# Side-chain changes in a minibinder against a DUF1508 protein

The starting design was a 72-residue helical minibinder, set against a DUF1508 domain-containing protein from Flavobacteriaceae. All structures and binding outcomes here were computed, and none was checked by experiment.

Target: MALFVISKQESGNYRFTFTLRKGNPVLTGISCREKPDCEAIIAAMKEHIGLFTVTRKHTPSGRYFFRLSRGGLVLATSRKFTTLLRLSKAIENVTEQIAEAEILDFSGNEDVFAGSSR

Starting binder: RKSAEEIFDEMDEEEAQEFNEKFYRFFLARRRRSSSGSGSSSQGEAFIEYIMMSPEEQEQFMEDMLEYMESE

The binder's first helix lay along the target's strands, with Phe8 against target Gly72, Leu73 and Val74. The second helix ran past the target's Ile30–Arg33 loop. The third settled against target Asp37, Ala40, Ile41 and His48, while the backbone at its far end hydrogen-bonded to target Arg70. Each candidate was built on, and compared with, the best design so far, called the reference.

## 1. E5I+D9E+D64E

In the first helix, Glu5 hydrogen-bonded to target Thr55, and Asp9 formed salt bridges with target Lys57 and Arg67. Asp64, in the fourth helix, had no lasting contact. Together the changes were predicted to improve binding, and this candidate became the reference.

Ile5 now rested on target Gly71 and Glu9 on Gly72, while Glu64 stayed out of the interface. Covering this glycine turn may have been worth more than the exposed polar contacts given up.

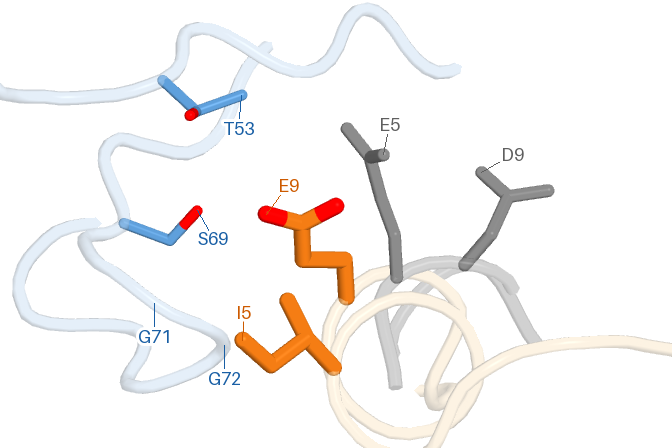
D9E and E5I near target Ser69, Gly71 and Gly72, with the old binder laid onto the new pose (old side chains gray, new ones orange, target residues blue). Each close-up shows one of several predicted models, with close polar atoms joined by dashes; some don't hold up in repeat predictions, and the text doesn't count them.

## 2. F19L+I48V

Phe19, in the second helix, leaned on target Leu73, and Ile48, in the third, on target Ala40. Computed binding went up, and both changes were carried forward.

The smaller side chains kept the same partners, and binder Met62 also reached Leu73. Trimming may have let the helices seat more closely, though neither change was tested alone.

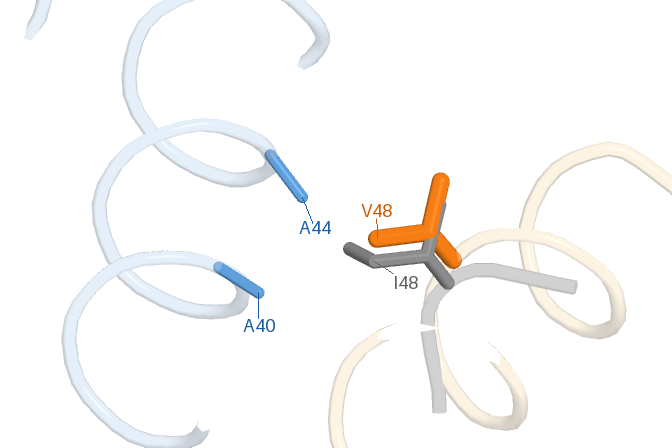
I48V beside target Ala40 and Ala44.

## 3. D12W+E13K

Asp12, in the loop after the first helix, and Glu13, opening the second, only grazed target Arg67. The calculation disfavored this pair.

Trp12 reached target Leu73 and Val74, but Lys13 sat near the like-charged target Lys57. Binder Phe8 and Glu9 left Gly72, and Met11 lost its backbone hydrogen bond to Arg67. Repulsion, the bulky indole or both probably displaced the first helix.

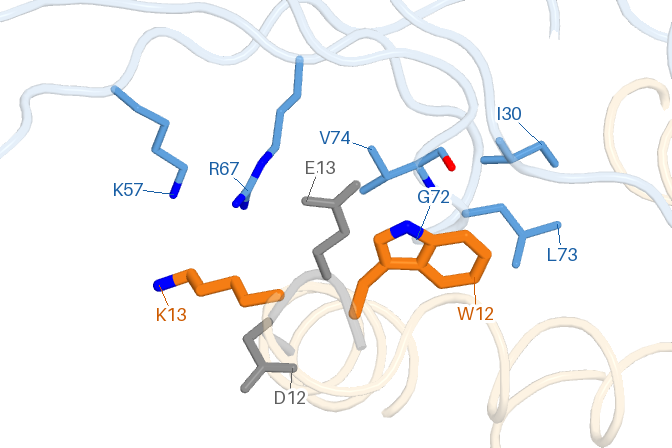
D12W and E13K near target Lys57, Arg67, Leu73 and Val74, with the old binder laid onto the new pose.

## 4. I5A+A16R+V48A

Ile5 covered target Gly71 and Val48 met target Ala40, while Ala16, in the second helix, brushed target Val74. Computed binding fell sharply.

Both new alanines made only faint contact. Arg16 lay on Val74 but brought positive charge close to target Arg67, and binder Leu19 came off Leu73. Lost packing and repulsion were both plausible causes.

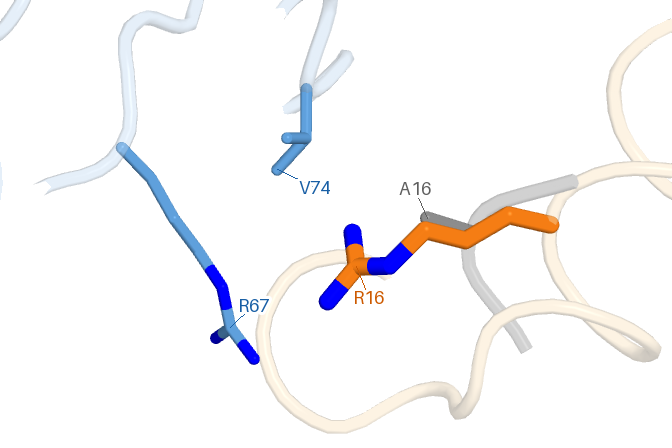
A16R beside target Arg67 and Val74.

## 5. E10D+E21F+M62F

Glu10, in the first helix, lightly touched target Lys57 and Arg67, as Glu21, in the second, did target Arg33. Met62, in the fourth, rested on target Leu73. The set was predicted to impair binding severely.

Asp10 remained marginal, and Phe21 lay against target Ser31 and Arg33. Phe62 moved to Gly72, which binder Glu9 no longer touched. Removing an acid near Arg33, or uncovering Leu73, may have outweighed the new aromatic contacts.

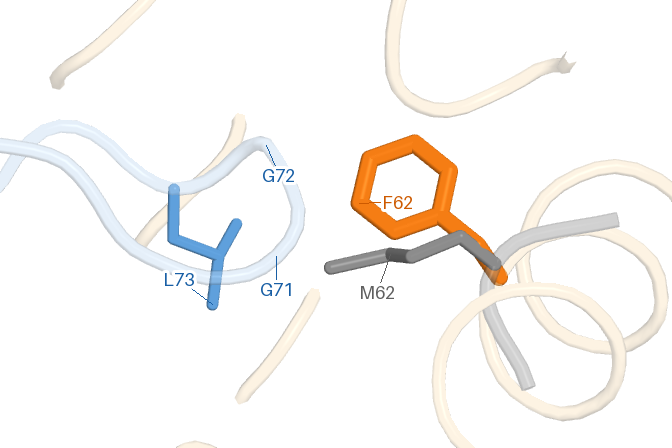
M62F near target Gly71, Gly72 and Leu73.

## 6. G44D+F47L+Q58N

In the third helix, Gly44 made a backbone hydrogen bond to target Asp37, and Phe47 sat against target Ile30, Ile41 and Leu73. Gln58, in the fourth, skimmed target Arg70 and Gly71. The calculation strongly disfavored the combination.

No reliable binding arrangement emerged, leaving no new contacts to read. An aspartate beside Asp37 could have been repelled, but the three effects could not be separated.

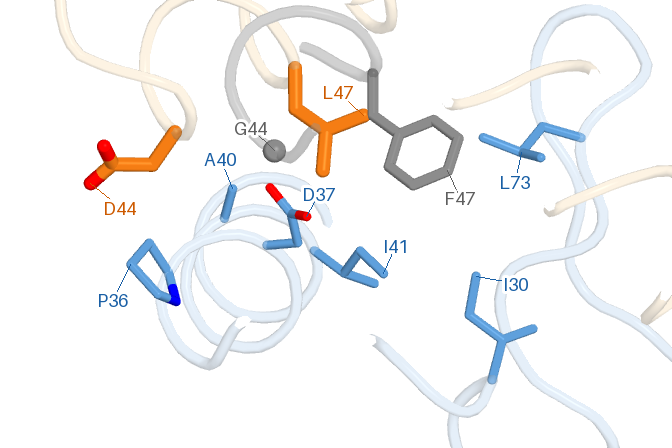
F47L and G44D with target Ile30, Asp37, Ile41 and Leu73.

## 7. M52Q

Met52, at the end of the third helix, lay against target His48 and Leu51. Computed binding stayed about level, and the reference was kept.

Gln52 held on to His48 but not Leu51, while binder Phe47 picked up target Leu75. This edge position apparently tolerated a polar side chain of similar length.

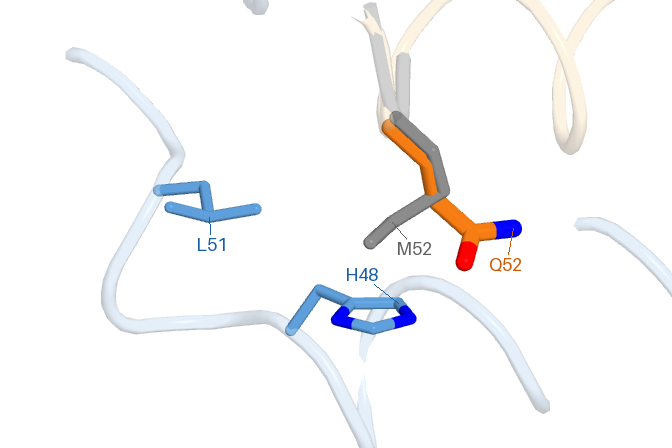
M52Q next to target His48 and Leu51.

## 8. Q17T+G44L+Q58Y

Gln17, in the second helix, just reached target Ser31. Gly44 bonded through its backbone to target Asp37, and Gln58 sat at the fringe of target Arg70 and Gly71. A large drop in computed binding followed.

The binder's placement became uncertain. Such a close backbone approach may leave no room for a side chain at position 44, although Gln58 was also replaced both times Gly44 was.

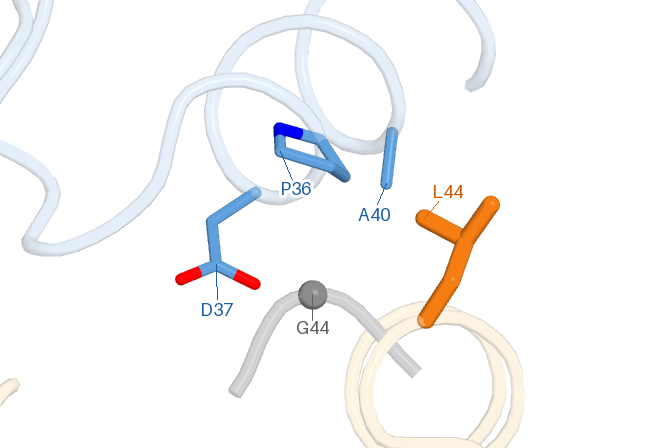
G44L near target Pro36, Asp37 and Ala40, with the variant laid onto the earlier design's pose.

## 9. F8Q

Phe8, in the first helix, lay on target Gly72. Replacing it was predicted to impair binding.

Gln8 hardly reached that glycine, and binder Glu9 lost its contact there too. Glycine leaves its backbone exposed, and a flat ring probably covered it better than a flexible polar chain could.

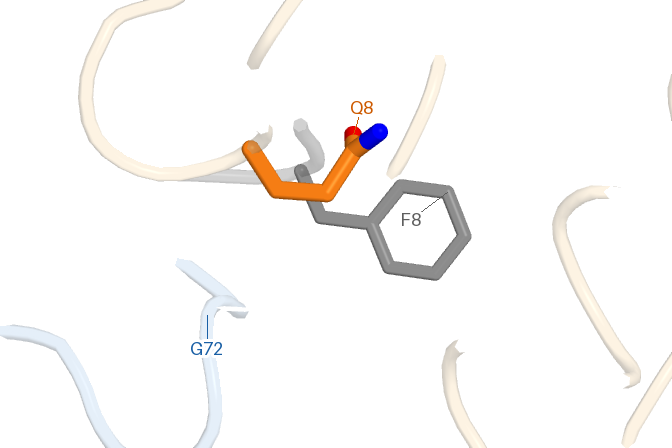
F8Q at target Gly72.

## 10. Q58E

Gln58 had only glancing contact with target Arg70 and Gly71. This change alone sent computed binding steeply down.

The complex could no longer be placed with confidence, although an acid near an arginine might have looked attractive. The contacts did not explain it. Every replacement of Gln58 had now coincided with a lost pose, suggesting a need for glutamine's particular reach and amide.

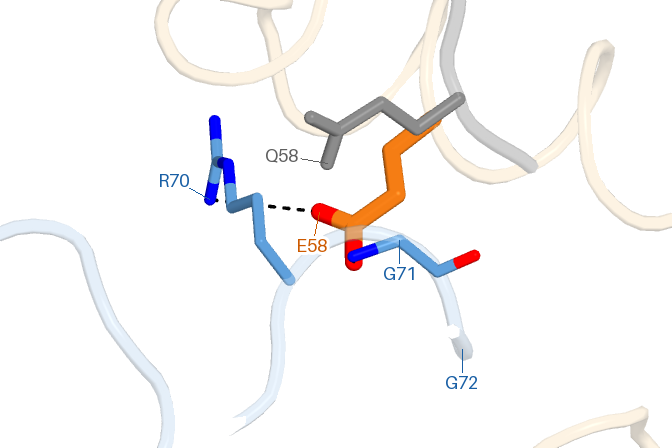
Q58E near target Arg70, Gly71 and Gly72.

## 11. N20I

Asn20, in the second helix, sat loosely over target Ile30, Leu73 and Val74. The calculation favored the change, giving a new reference.

Ile20 nestled against Ile30 and Leu73, and binder Glu9 gained a backbone hydrogen bond to target Arg67. A medium-sized hydrocarbon presumably suited this greasy patch better than an amide that would rather stay hydrated.

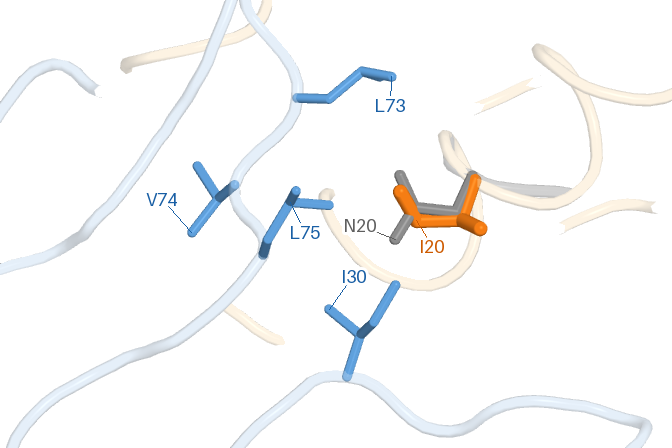
N20I among target Ile30, Leu73, Val74 and Leu75.

## 12. I51D+M62F

Ile51, late in the third helix, pressed on target Arg70 and hydrogen-bonded to it through the backbone. Met62 touched target Leu73. The pair was heavily disfavored by the calculation.

No dependable pose was found. Burying a carboxylate near target Leu51 and Phe52 would be costly, but M62F had already appeared in another poor candidate and may have contributed.

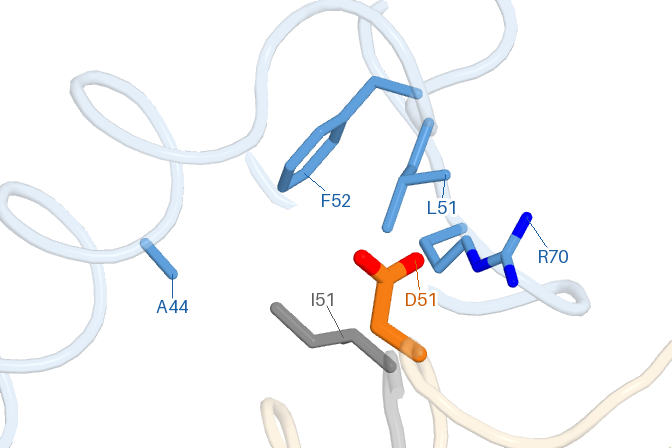
I51D near target Leu51, Phe52 and Arg70, with the variant laid onto the earlier design's pose.

## 13. A16I

Ala16 made slight contact with target Val74. Predicted binding was essentially unchanged, so the alanine stayed.

Ile16 packed against target Arg67 and Val74, but binder Glu9 lost its hydrogen bonds to Arg67 and Ser69. The gain and the loss seem to have cancelled.

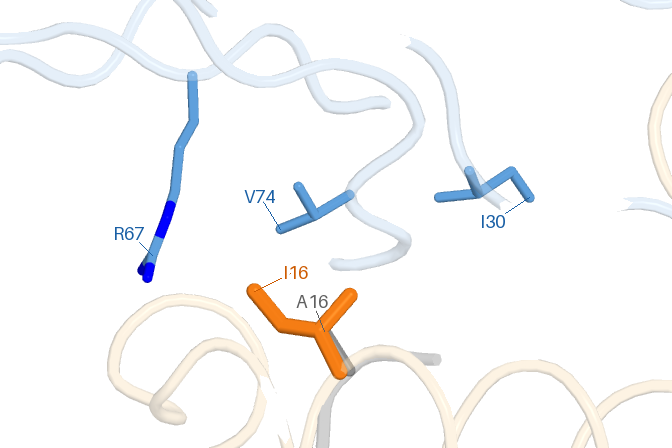
A16I with target Ile30, Arg67 and Val74.

## 14. F47I

Phe47, in the middle of the third helix, contacted target Ile30, Ile41 and Leu73. Computed binding rose, and Ile47 joined the reference.

It kept Ile41 and engaged target Leu75, leaving Ile30 and Leu73 covered by binder Ile20. The compact branched side chain may have fitted better beside that neighbor. Leucine here had been tried only with other changes, so it offered no fair comparison.

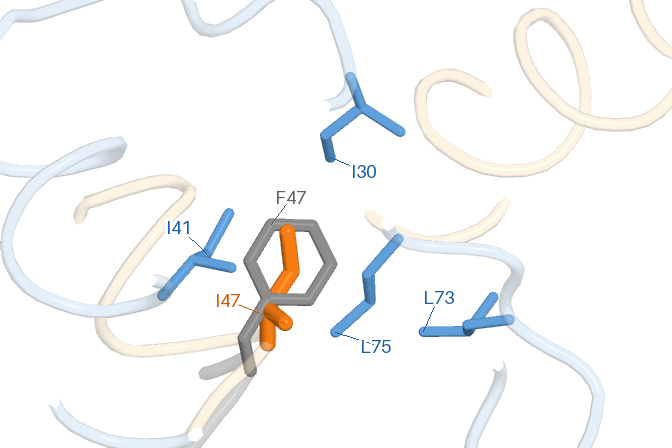
F47I among target Ile30, Ile41, Leu73 and Leu75.

## 15. M11R+I20F+F23Y

Met11, in the first loop, made a backbone hydrogen bond to target Arg67. In the second helix, Ile20 covered target Ile30 and Leu73, and Phe23 also met Leu73. These changes were predicted to impair binding greatly.

Arg11 and Tyr23 preserved those contacts, while Phe20 spread across target Ile30, Cys32, Ile41 and Leu75. Binder Glu21, Tyr24 and Gln43 lost their interactions with target Arg33. The larger ring may have pushed that loop away, though it was not tested alone.

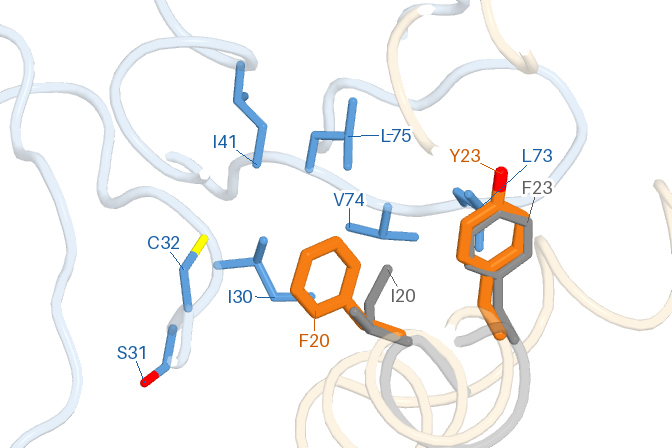
I20F and F23Y near target Ile30, Cys32, Ile41, Leu73 and Leu75.

## 16. F8E+M62Y

Phe8 rested on target Gly72, and Met62 on target Leu73. Computed binding went down.

Glu8 made a salt bridge with target Arg67 and a hydrogen bond to Thr55, and Tyr62 shifted to Gly72. Binder Ile5 and Glu9, however, left the glycine turn. As with F8Q, a polar residue seemed a poor substitute for the ring, although Tyr62 may have shared the cost.

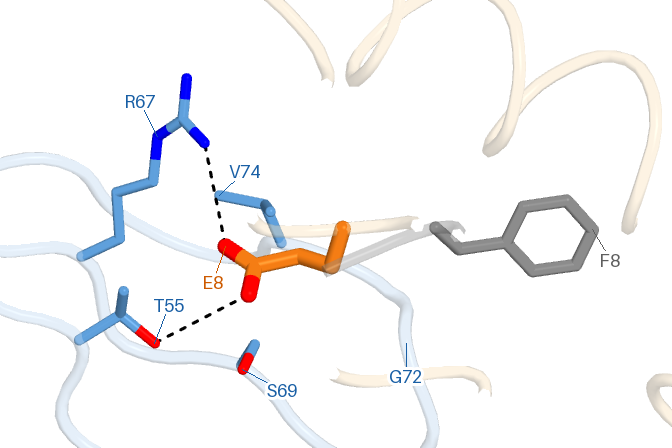
F8E with target Thr55, Arg67, Ser69, Gly72 and Val74.

## The final design and the target's preferences

Candidate 14 was the best overall, carrying E5I+D9E+F19L+N20I+F47I+I48V+D64E. Its interface was modelled with confidence, and its predicted binding was far better than the starting design's.

Final binder: RKSAIEIFEEMDEEEAQELIEKFYRFFLARRRRSSSGSGSSSQGEAIVEYIMMSPEEQEQFMEEMLEYMESE

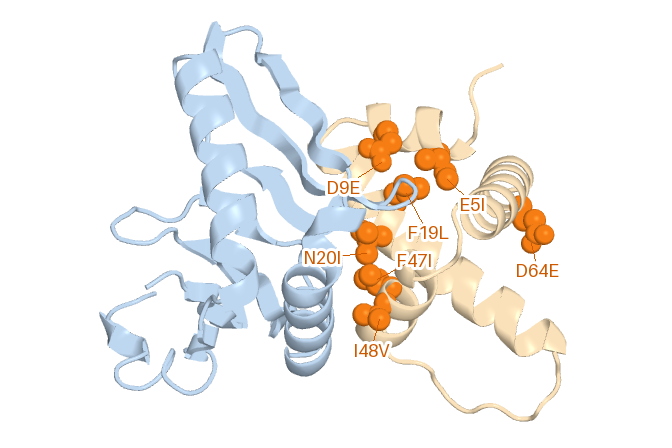
The final complex, with the target pale blue, the binder pale orange and side chains differing from the start as orange spheres.

The predictions favored moderate-sized hydrophobic side chains over the target's Ile30, Ile41, Leu73 and Leu75. The clearest evidence was for isoleucine at binder positions 20 and 47, with Leu19, Phe23 and Met62 surrounding Leu73 and Val48 on target Ala40. They also favored covering the target's Gly71–Gly72 turn with binder Ile5, Phe8 and Glu9.

Polar contacts framed this core. Binder Glu21 paired with target Arg33, and the backbones of Met11, Gly44 and Ile51 bonded to target Arg67, Asp37 and Arg70, respectively. Gln58 was worth keeping despite its faint contact, whereas positions 16 and 52 allowed some variation.

The calculation disfavored a polar residue at binder position 8 and an acid at 58. From combined changes, it argued more tentatively against positive charge near target Lys57 and Arg67, aromatics at binder positions 20 and 62, any side chain at 44, an acid at 51, and alanine at 5 and 48. Extra contacts did not raise predicted binding when they came at the expense of established ones.